Engineer: The target is 7,8-dihydroneopterin aldolase from Legionellales.

Target sequence: MDTLHIKALNVSTKIGVYAWEQRINQQLLIDISIETDISACEDDLSKTIDYAALCETVTHFVEANSFQLIETVANEVAQLIQQQFKVAQITVAVSKPHAVKNAGTIQVIVRR

Starting binder: GVSPAEAARIFARLIRDERFKRAATNPVMQSYLERAKTDPDEQQQFVNAVLEPDPAQTENEQEIHELVQELLRRQ

Computed backbone of the complex, before any changes:
């Protein structure tokens, strides 16, 4: 079993439960881990996961919407990727850096 | 919304205002304000965000909204 890992995909969106948060853009970092068989790719993009397209798809989705909870972002990103990229097992971690004073980041991890 | 120059002036006065300091105790807001202190675009985003009335505002958010309105009137 091999892994495609996308680390710290930077997206800007409206995120949070407070009214003022829904009117500003804030950074989220998204980590995506996909279990895959790399030996089957035959150096052919059509036989593997197009990670550039995946990153673009996730970025556009998150930036086109607003969210209250990072839990929702994580779940919907995982669902989106599974629907569009035919992946069986995926882990999505969403981080909101400096979401609260004295915490470096707050992170939610979903496994599907 | 207010211009970048107006927002910077409002932001500077707001963070020194004792009523704002009491209302802005939420650690989520405090973390954002710390980042905004040196970033004019974030200052403008914040001032414009709190200037808009919203029925979902908490009591502290409503107080901040009223303070920003007051500071705008004093310009």
């Amino acid at each position: 079993m091999d892994t495609l890992h996308i680390k710290a995909l930077n997206v800007s969106t409206k995120i949070g439960v407070y009214a003022w948060e829904q009117r500003i853009n804030q950074q989220l970092l998204i980590d995506i881990s996909i279990e895959t068989d790399i030996s089957a790719c035959e150096d052919d993009l059509s036989k593997t996961i197009d990670y550039a397209a995946l990153c673009e798809t996730v970025t556009h989705f998150v930036e086109a919407n607003s969210f209250q909870l990072i839990e929702t972002v994580a779940n919907e990103v995982a669902q989106l990727i599974q629907q569009q990229f035919k992946v069986a097992q995926i882990t999505v971690a969403v981080s909101k850096p400096h979401a609260v004073k004295n915490a470096g980041t707050i992170q939610v991890i979903v496994r599907r | 919304g207010v211009s970048p120059a107006e927002a910077a002036r409002i932001f500077a006065r707001l963070i020194r205002d004792e009523r704002f300091k009491r209302a802005a105790t939420n650690p989520v807001m405090q973390s954002y304000l710390e980042r905004a202190k040196t970033d004019p675009d974030e200052q403008q985003q914040f001032v414009n965000a709190v200037l808009e009335p919203d029925p979902a505002q908490t009591e502290n958010e409503q107080e901040i909204h009223e303070l920003v309105q007051e500071l705008l009137r004093r310009q």

Analyst: Every structure and binding outcome here is predicted from models of the target–binder complex, not measured.

Engineer: The first round is E61K. The binder's E61, in helix 5, hydrogen-bonds to the backbone of target A19 and W20 and rests against W20. True or false: the variant is predicted to outperform the starting design, our baseline.

Analyst: False, it is predicted to underperform badly. No reliable binding pose emerges. A carboxylate can accept hydrogen bonds from backbone amides and lysine cannot, so an anchor is probably lost.

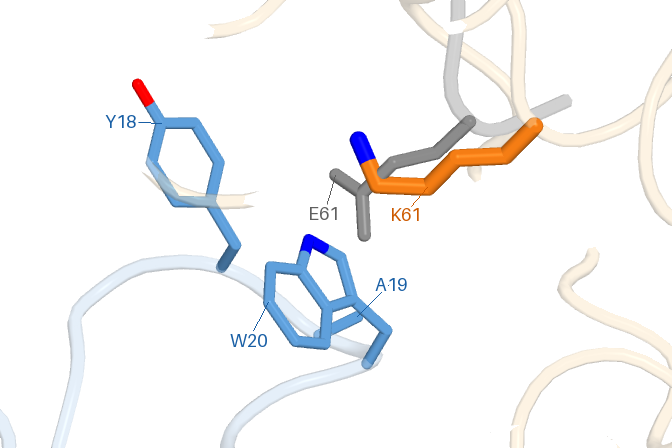
E61K beside target Y18, A19 and W20, with the old side chain gray, the new one orange and target residues blue. Dashes in these pictures mark polar contacts in a single prediction; some don't hold up in repeat predictions, and the text doesn't count them.

Engineer: F46V changes a helix 4 residue that lies against target W20. Which is expected to bind more tightly, variant or baseline?

Analyst: The baseline, by a wide margin. The variant has no convincing placement. Valine is probably too short to replace the phenyl ring against that large indole.

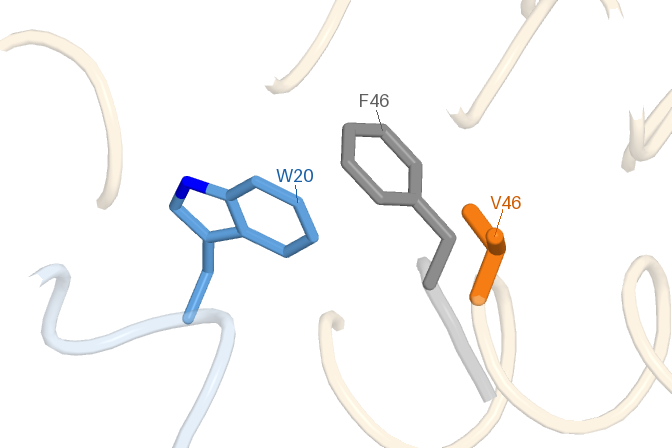
F46V with target W20.

Engineer: E63, in helix 5, has no persistent contact with the target. Is E63A good or bad for predicted binding?

Analyst: Neither, so the baseline stays. Alanine makes no lasting contact either, which suggests this charge matters little to the interface.

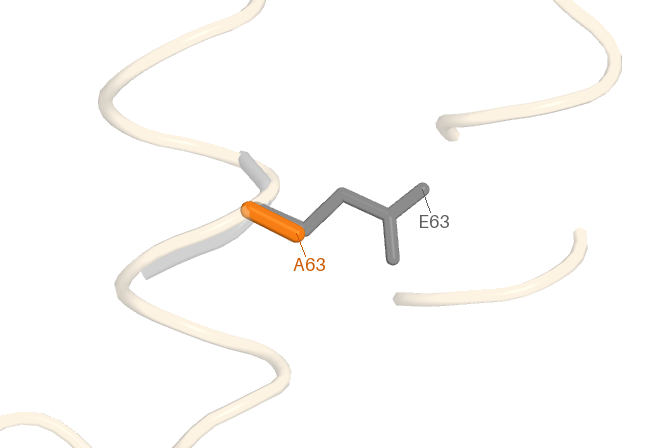
E63A, with no target residue near enough to draw.

Engineer: Y32, in helix 3, leans on target W20 and I24. True or false: Y32T would beat the baseline in the predictions.

Analyst: False, it would underperform. Its pose is uncertain. Threonine likely covers too little of those hydrophobic side chains, and its branching also suits a helix poorly.

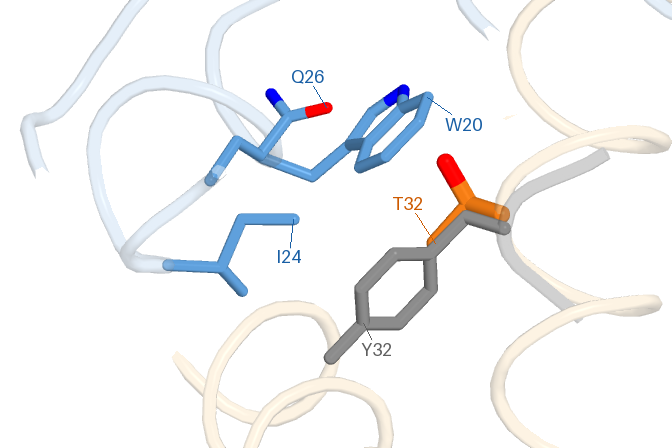
Y32T with target W20, I24 and Q26.

Engineer: S31, also in helix 3, hydrogen-bonds to the backbone of target H98 and touches V100. Does S31Q or the baseline have the tighter predicted binding?

Analyst: The baseline. Glutamine contacts H98 and bonds to the K101 backbone, but the binder loses the N26 hydrogen bond and V28 packing with target Y18, plus the backbone bond from P27 to target K101. The longer side chain may push this stretch out of place.

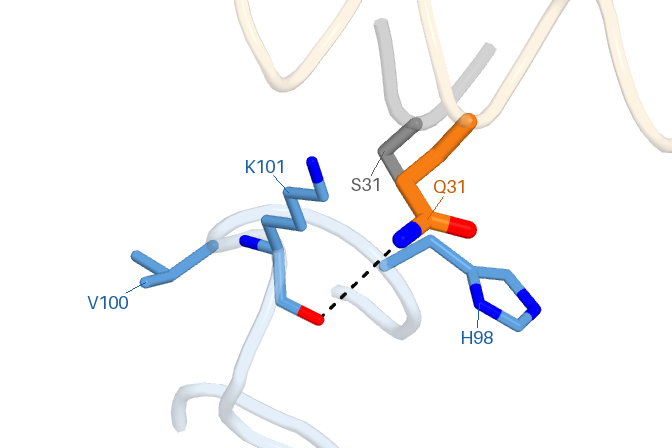
S31Q with target H98, V100 and K101.

Engineer: V28, in helix 3, sits against target Y18 and W20. Is V28E modelled as good or bad?

Analyst: Neither, and it isn't kept. Glutamate forms a salt bridge with target K96 but lies near the negative E21. Valine's packing goes, as do the binder's P27 bond to K101 and A49 contact with W20. Gains and losses may cancel.

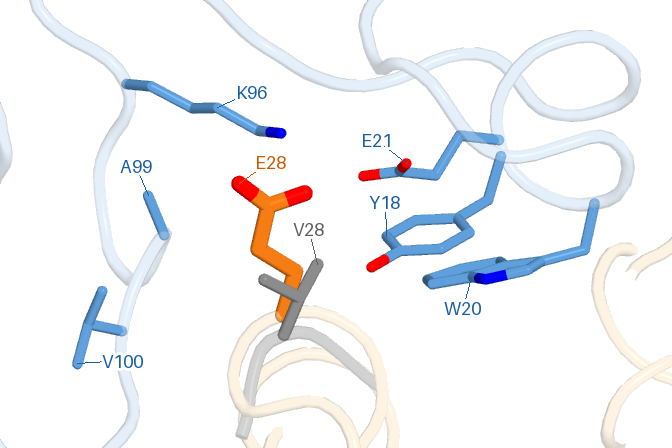
V28E with target Y18, W20, E21 and K96.

Engineer: A49, in helix 4, nestles against target W20 and R23. True or false: A49Y is expected to improve on the baseline.

Analyst: False, it is expected to fall far behind. The model cannot place it with confidence. The space that fits a methyl group probably has no room for a ring.

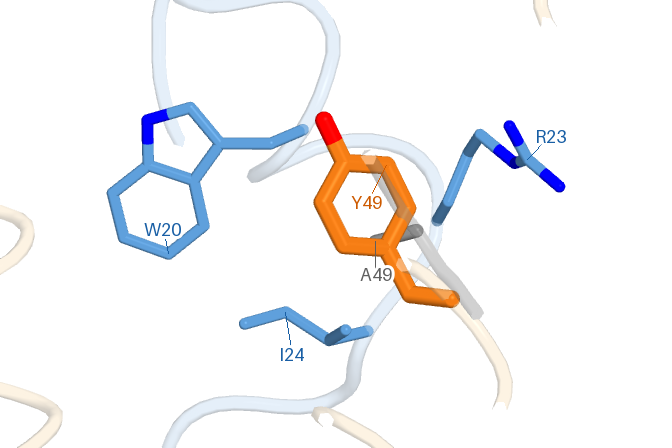
A49Y with target W20, R23 and I24.

Engineer: E61D shortens the binder side chain that bonds to the target's A19 and W20 backbone. Which is predicted to bind better, variant or baseline?

Analyst: The baseline. Aspartate makes no lasting target contact. Binder Y32 gains target Q26 and the A49 backbone bonds to R23, but T58 leaves Y18. Since the charge is unchanged, reach seems to matter too.

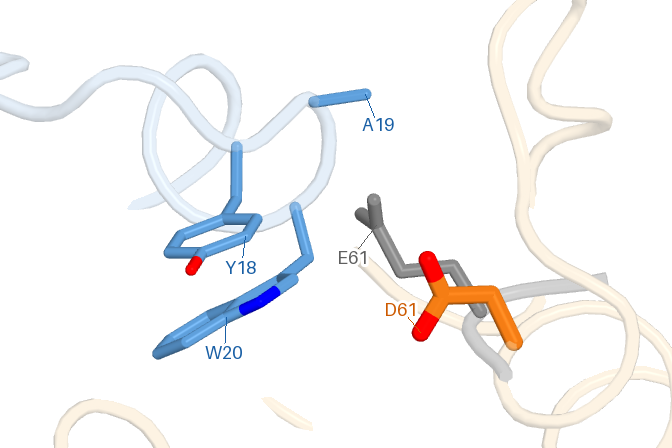
E61D with target Y18, A19 and W20.

Engineer: A49W replaces the binder's alanine against target W20 and R23. Good or bad for predicted binding?

Analyst: Very bad. As with tyrosine, no dependable pose appears, strengthening the inference that bulky rings don't fit here.

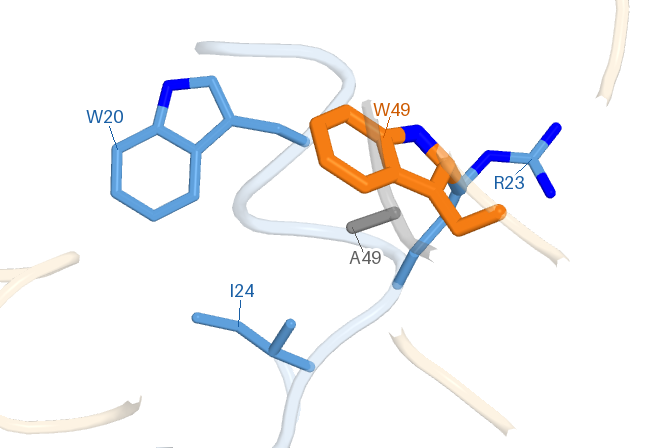
A49W with target W20, R23 and I24.

Engineer: Q45, in helix 4, touches target I24 and hydrogen-bonds to the N25 backbone. True or false: Q45E would come out ahead in the models.

Analyst: False, it would trail the baseline. Its placement is unresolved. Glutamate has nearly the same shape, but cannot donate a hydrogen bond as the amide can, and its charge may be costly beside I24.

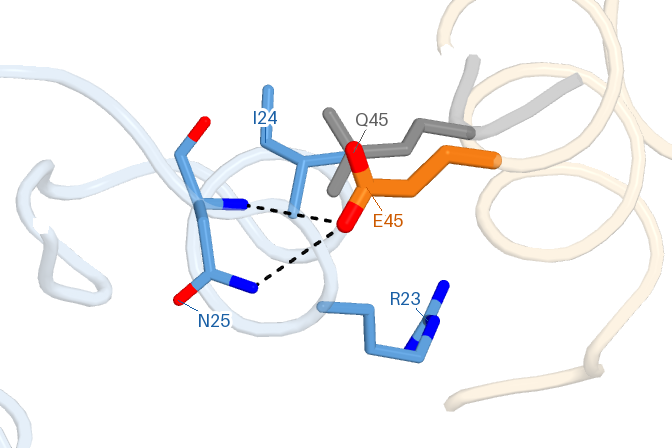
Q45E with target R23, I24 and N25.

Engineer: V28R replaces the binder's valine against target Y18 and W20. Which has the stronger computed binding, variant or baseline?

Analyst: The variant, which becomes the baseline. Arginine keeps the Y18 contact and forms a salt bridge with E21, although it lies near the positive K96 and binder A49 loses W20. Glutamate also had mixed charge partners, so arginine's advantage may come from pairing charges while still covering Y18.

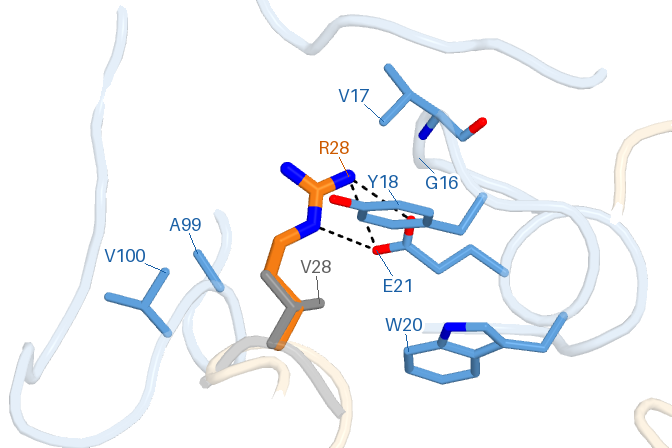
V28R with target Y18, W20 and E21.

Engineer: Q57, in a binder loop, only grazes target A19. Is Q57F predicted to be good or bad?

Analyst: Good, and it joins V28R in the baseline. Phenylalanine settles against A19, and the backbones of binder A49, E52 and P53 gain hydrogen bonds to target R23. Meanwhile E52 stops packing against R23, and D54 and E61 lose their A19 contacts. The ring probably covers A19 better and reseats the loop around R23.

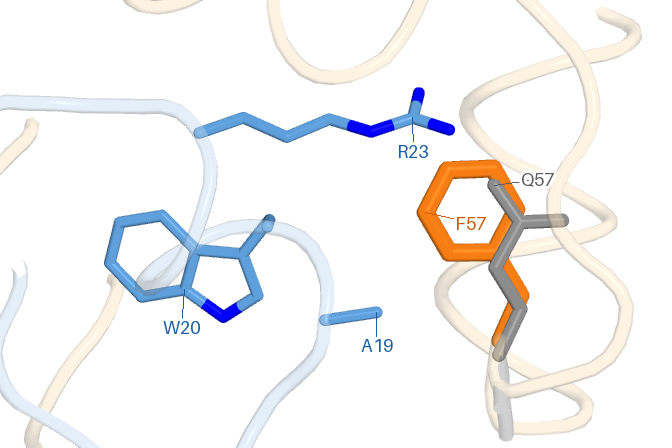
Q57F with target A19, W20 and R23.

Engineer: S31Y/R35Y changes two helix 3 residues. S31 bonds to the target's H98 backbone and touches V100, while R35 just brushes Q26. True or false: the pair is predicted to outperform the baseline.

Analyst: False, it is predicted to underperform. Y31 hydrogen-bonds to H98 and contacts H98, V100 and K101, and Y35 also meets H98. Yet binder P27 and Q30 both lose K101. S31Q also broke the P27 bond, hinting at crowding by larger residues at 31, but these two substitutions can't be judged separately.

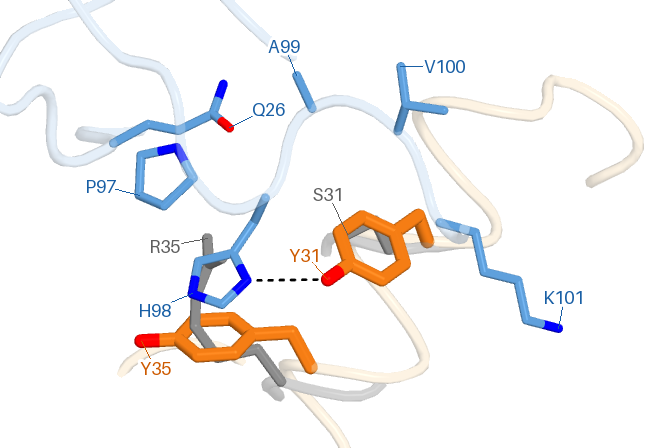
S31Y/R35Y with target Q26, H98, V100 and K101.

Engineer: Next is R28V/E42F. Binder R28 lies against target Y18, pairs with E21 and sits near K96, while E42, in helix 4, has no regular target contact. Which is modelled to bind more tightly, variant or baseline?

Analyst: The variant, so the baseline now has valine back at 28, with F42 and F57. Valine keeps Y18, and binder A49 regains W20, though E61 loses its bond to the W20 backbone. F42 makes no persistent target contact. The contacts don't clearly explain the gain, and neither substitution can take sole credit.

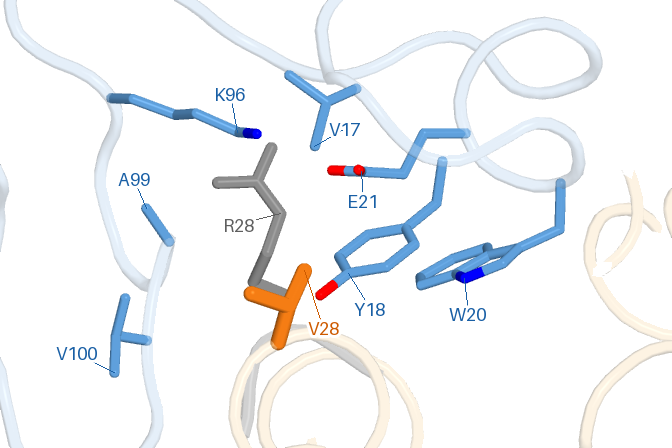
R28V with target Y18, W20, E21 and K96.

Engineer: The binder's loop residue T58 now only skims target Y18. Is T58R good or bad for expected binding?

Analyst: Neither, so threonine stays. Arginine lies against Y18, binder S31 gains K101, and E61 recovers its bonds to the A19 and W20 backbone. Why those additions bring no clear benefit isn't evident.

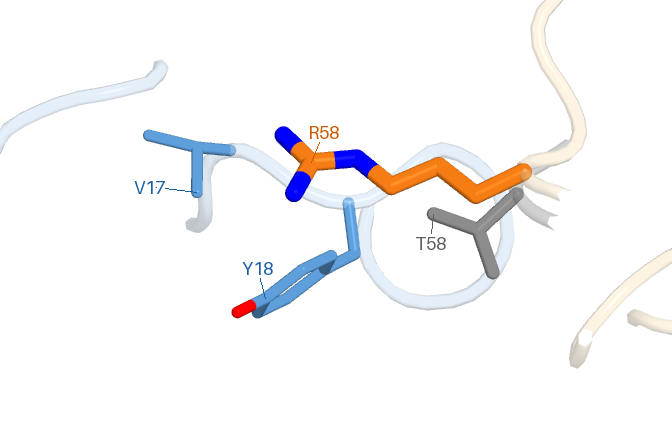
T58R with target V17 and Y18.

Engineer: In this baseline, binder E61 simply rests against target W20. True or false: E61F would do better in the predictions.

Analyst: False, it would do far worse. No credible pose is found. Considering lysine and aspartate too, the site seems to need both glutamate's length and its acidic tip, even when its hydrogen bonds aren't consistently seen.

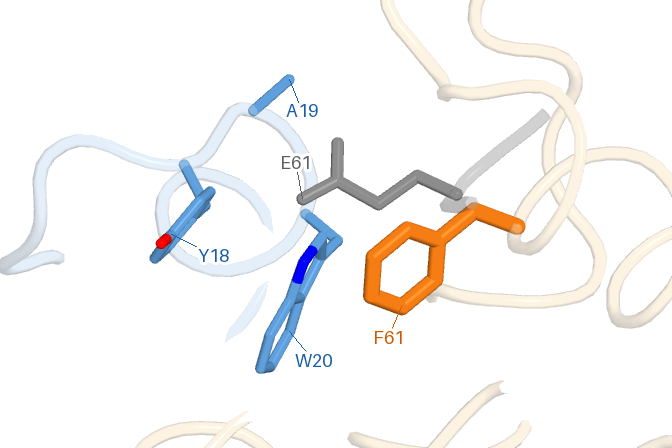
E61F with target Y18, A19 and W20.

Engineer: K37, in helix 3, makes no sustained target contact. Does K37R or the baseline have the better predicted binding?

Analyst: Neither; they look equivalent, and lysine stays. Arginine keeps the charge and also has no lasting contact, so the interface probably changes little.

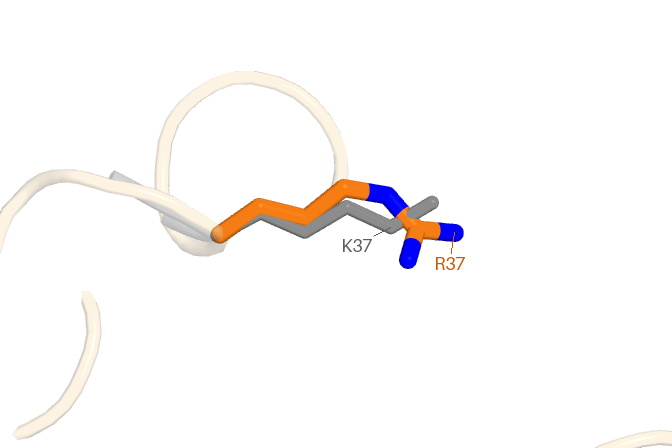
K37R, with no target residue close enough to show.

Engineer: Which design is best overall?

Analyst: The starting binder with E42F/Q57F. It is predicted to bind far better than the start, and its modelled interface is confident.

Final binder: GVSPAEAARIFARLIRDERFKRAATNPVMQSYLERAKTDPDFQQQFVNAVLEPDPAFTENEQEIHELVQELLRRQ

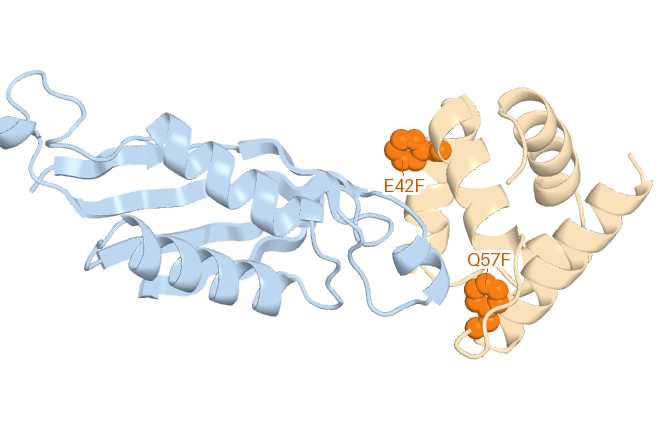
The whole final complex, with the target pale blue, the binder pale orange and side chains that differ from the start as orange spheres.

Engineer: What does this target want from a binder?

Analyst: The predictions favor surrounding target W20 with binder M29, Y32, F46, A49 and E61. They favor large aromatics at 32 and 46, a small residue at 49 and glutamate at 61. Around the target's I24 and N25, glutamine at 45 is preferred to its acidic counterpart.

Phenylalanine at 57 covers target A19, while D54 and the nearby binder backbone hold R23. Target Y18 meets binder N26 and V28, and position 28 also accommodates arginine. A small serine at 31 suits the target's H98–K101 loop and preserves the P27 backbone bond. F42 belongs to the best design, but its own contribution is unknown.

The models argue against shrinking 32 or 46, putting rings at 49, enlarging 31, or swapping glutamate 61 for a shorter, positive or aromatic residue. The substitutions at 37 and 63, outside the interface, make little predicted difference, and extra contacts alone don't ensure a gain.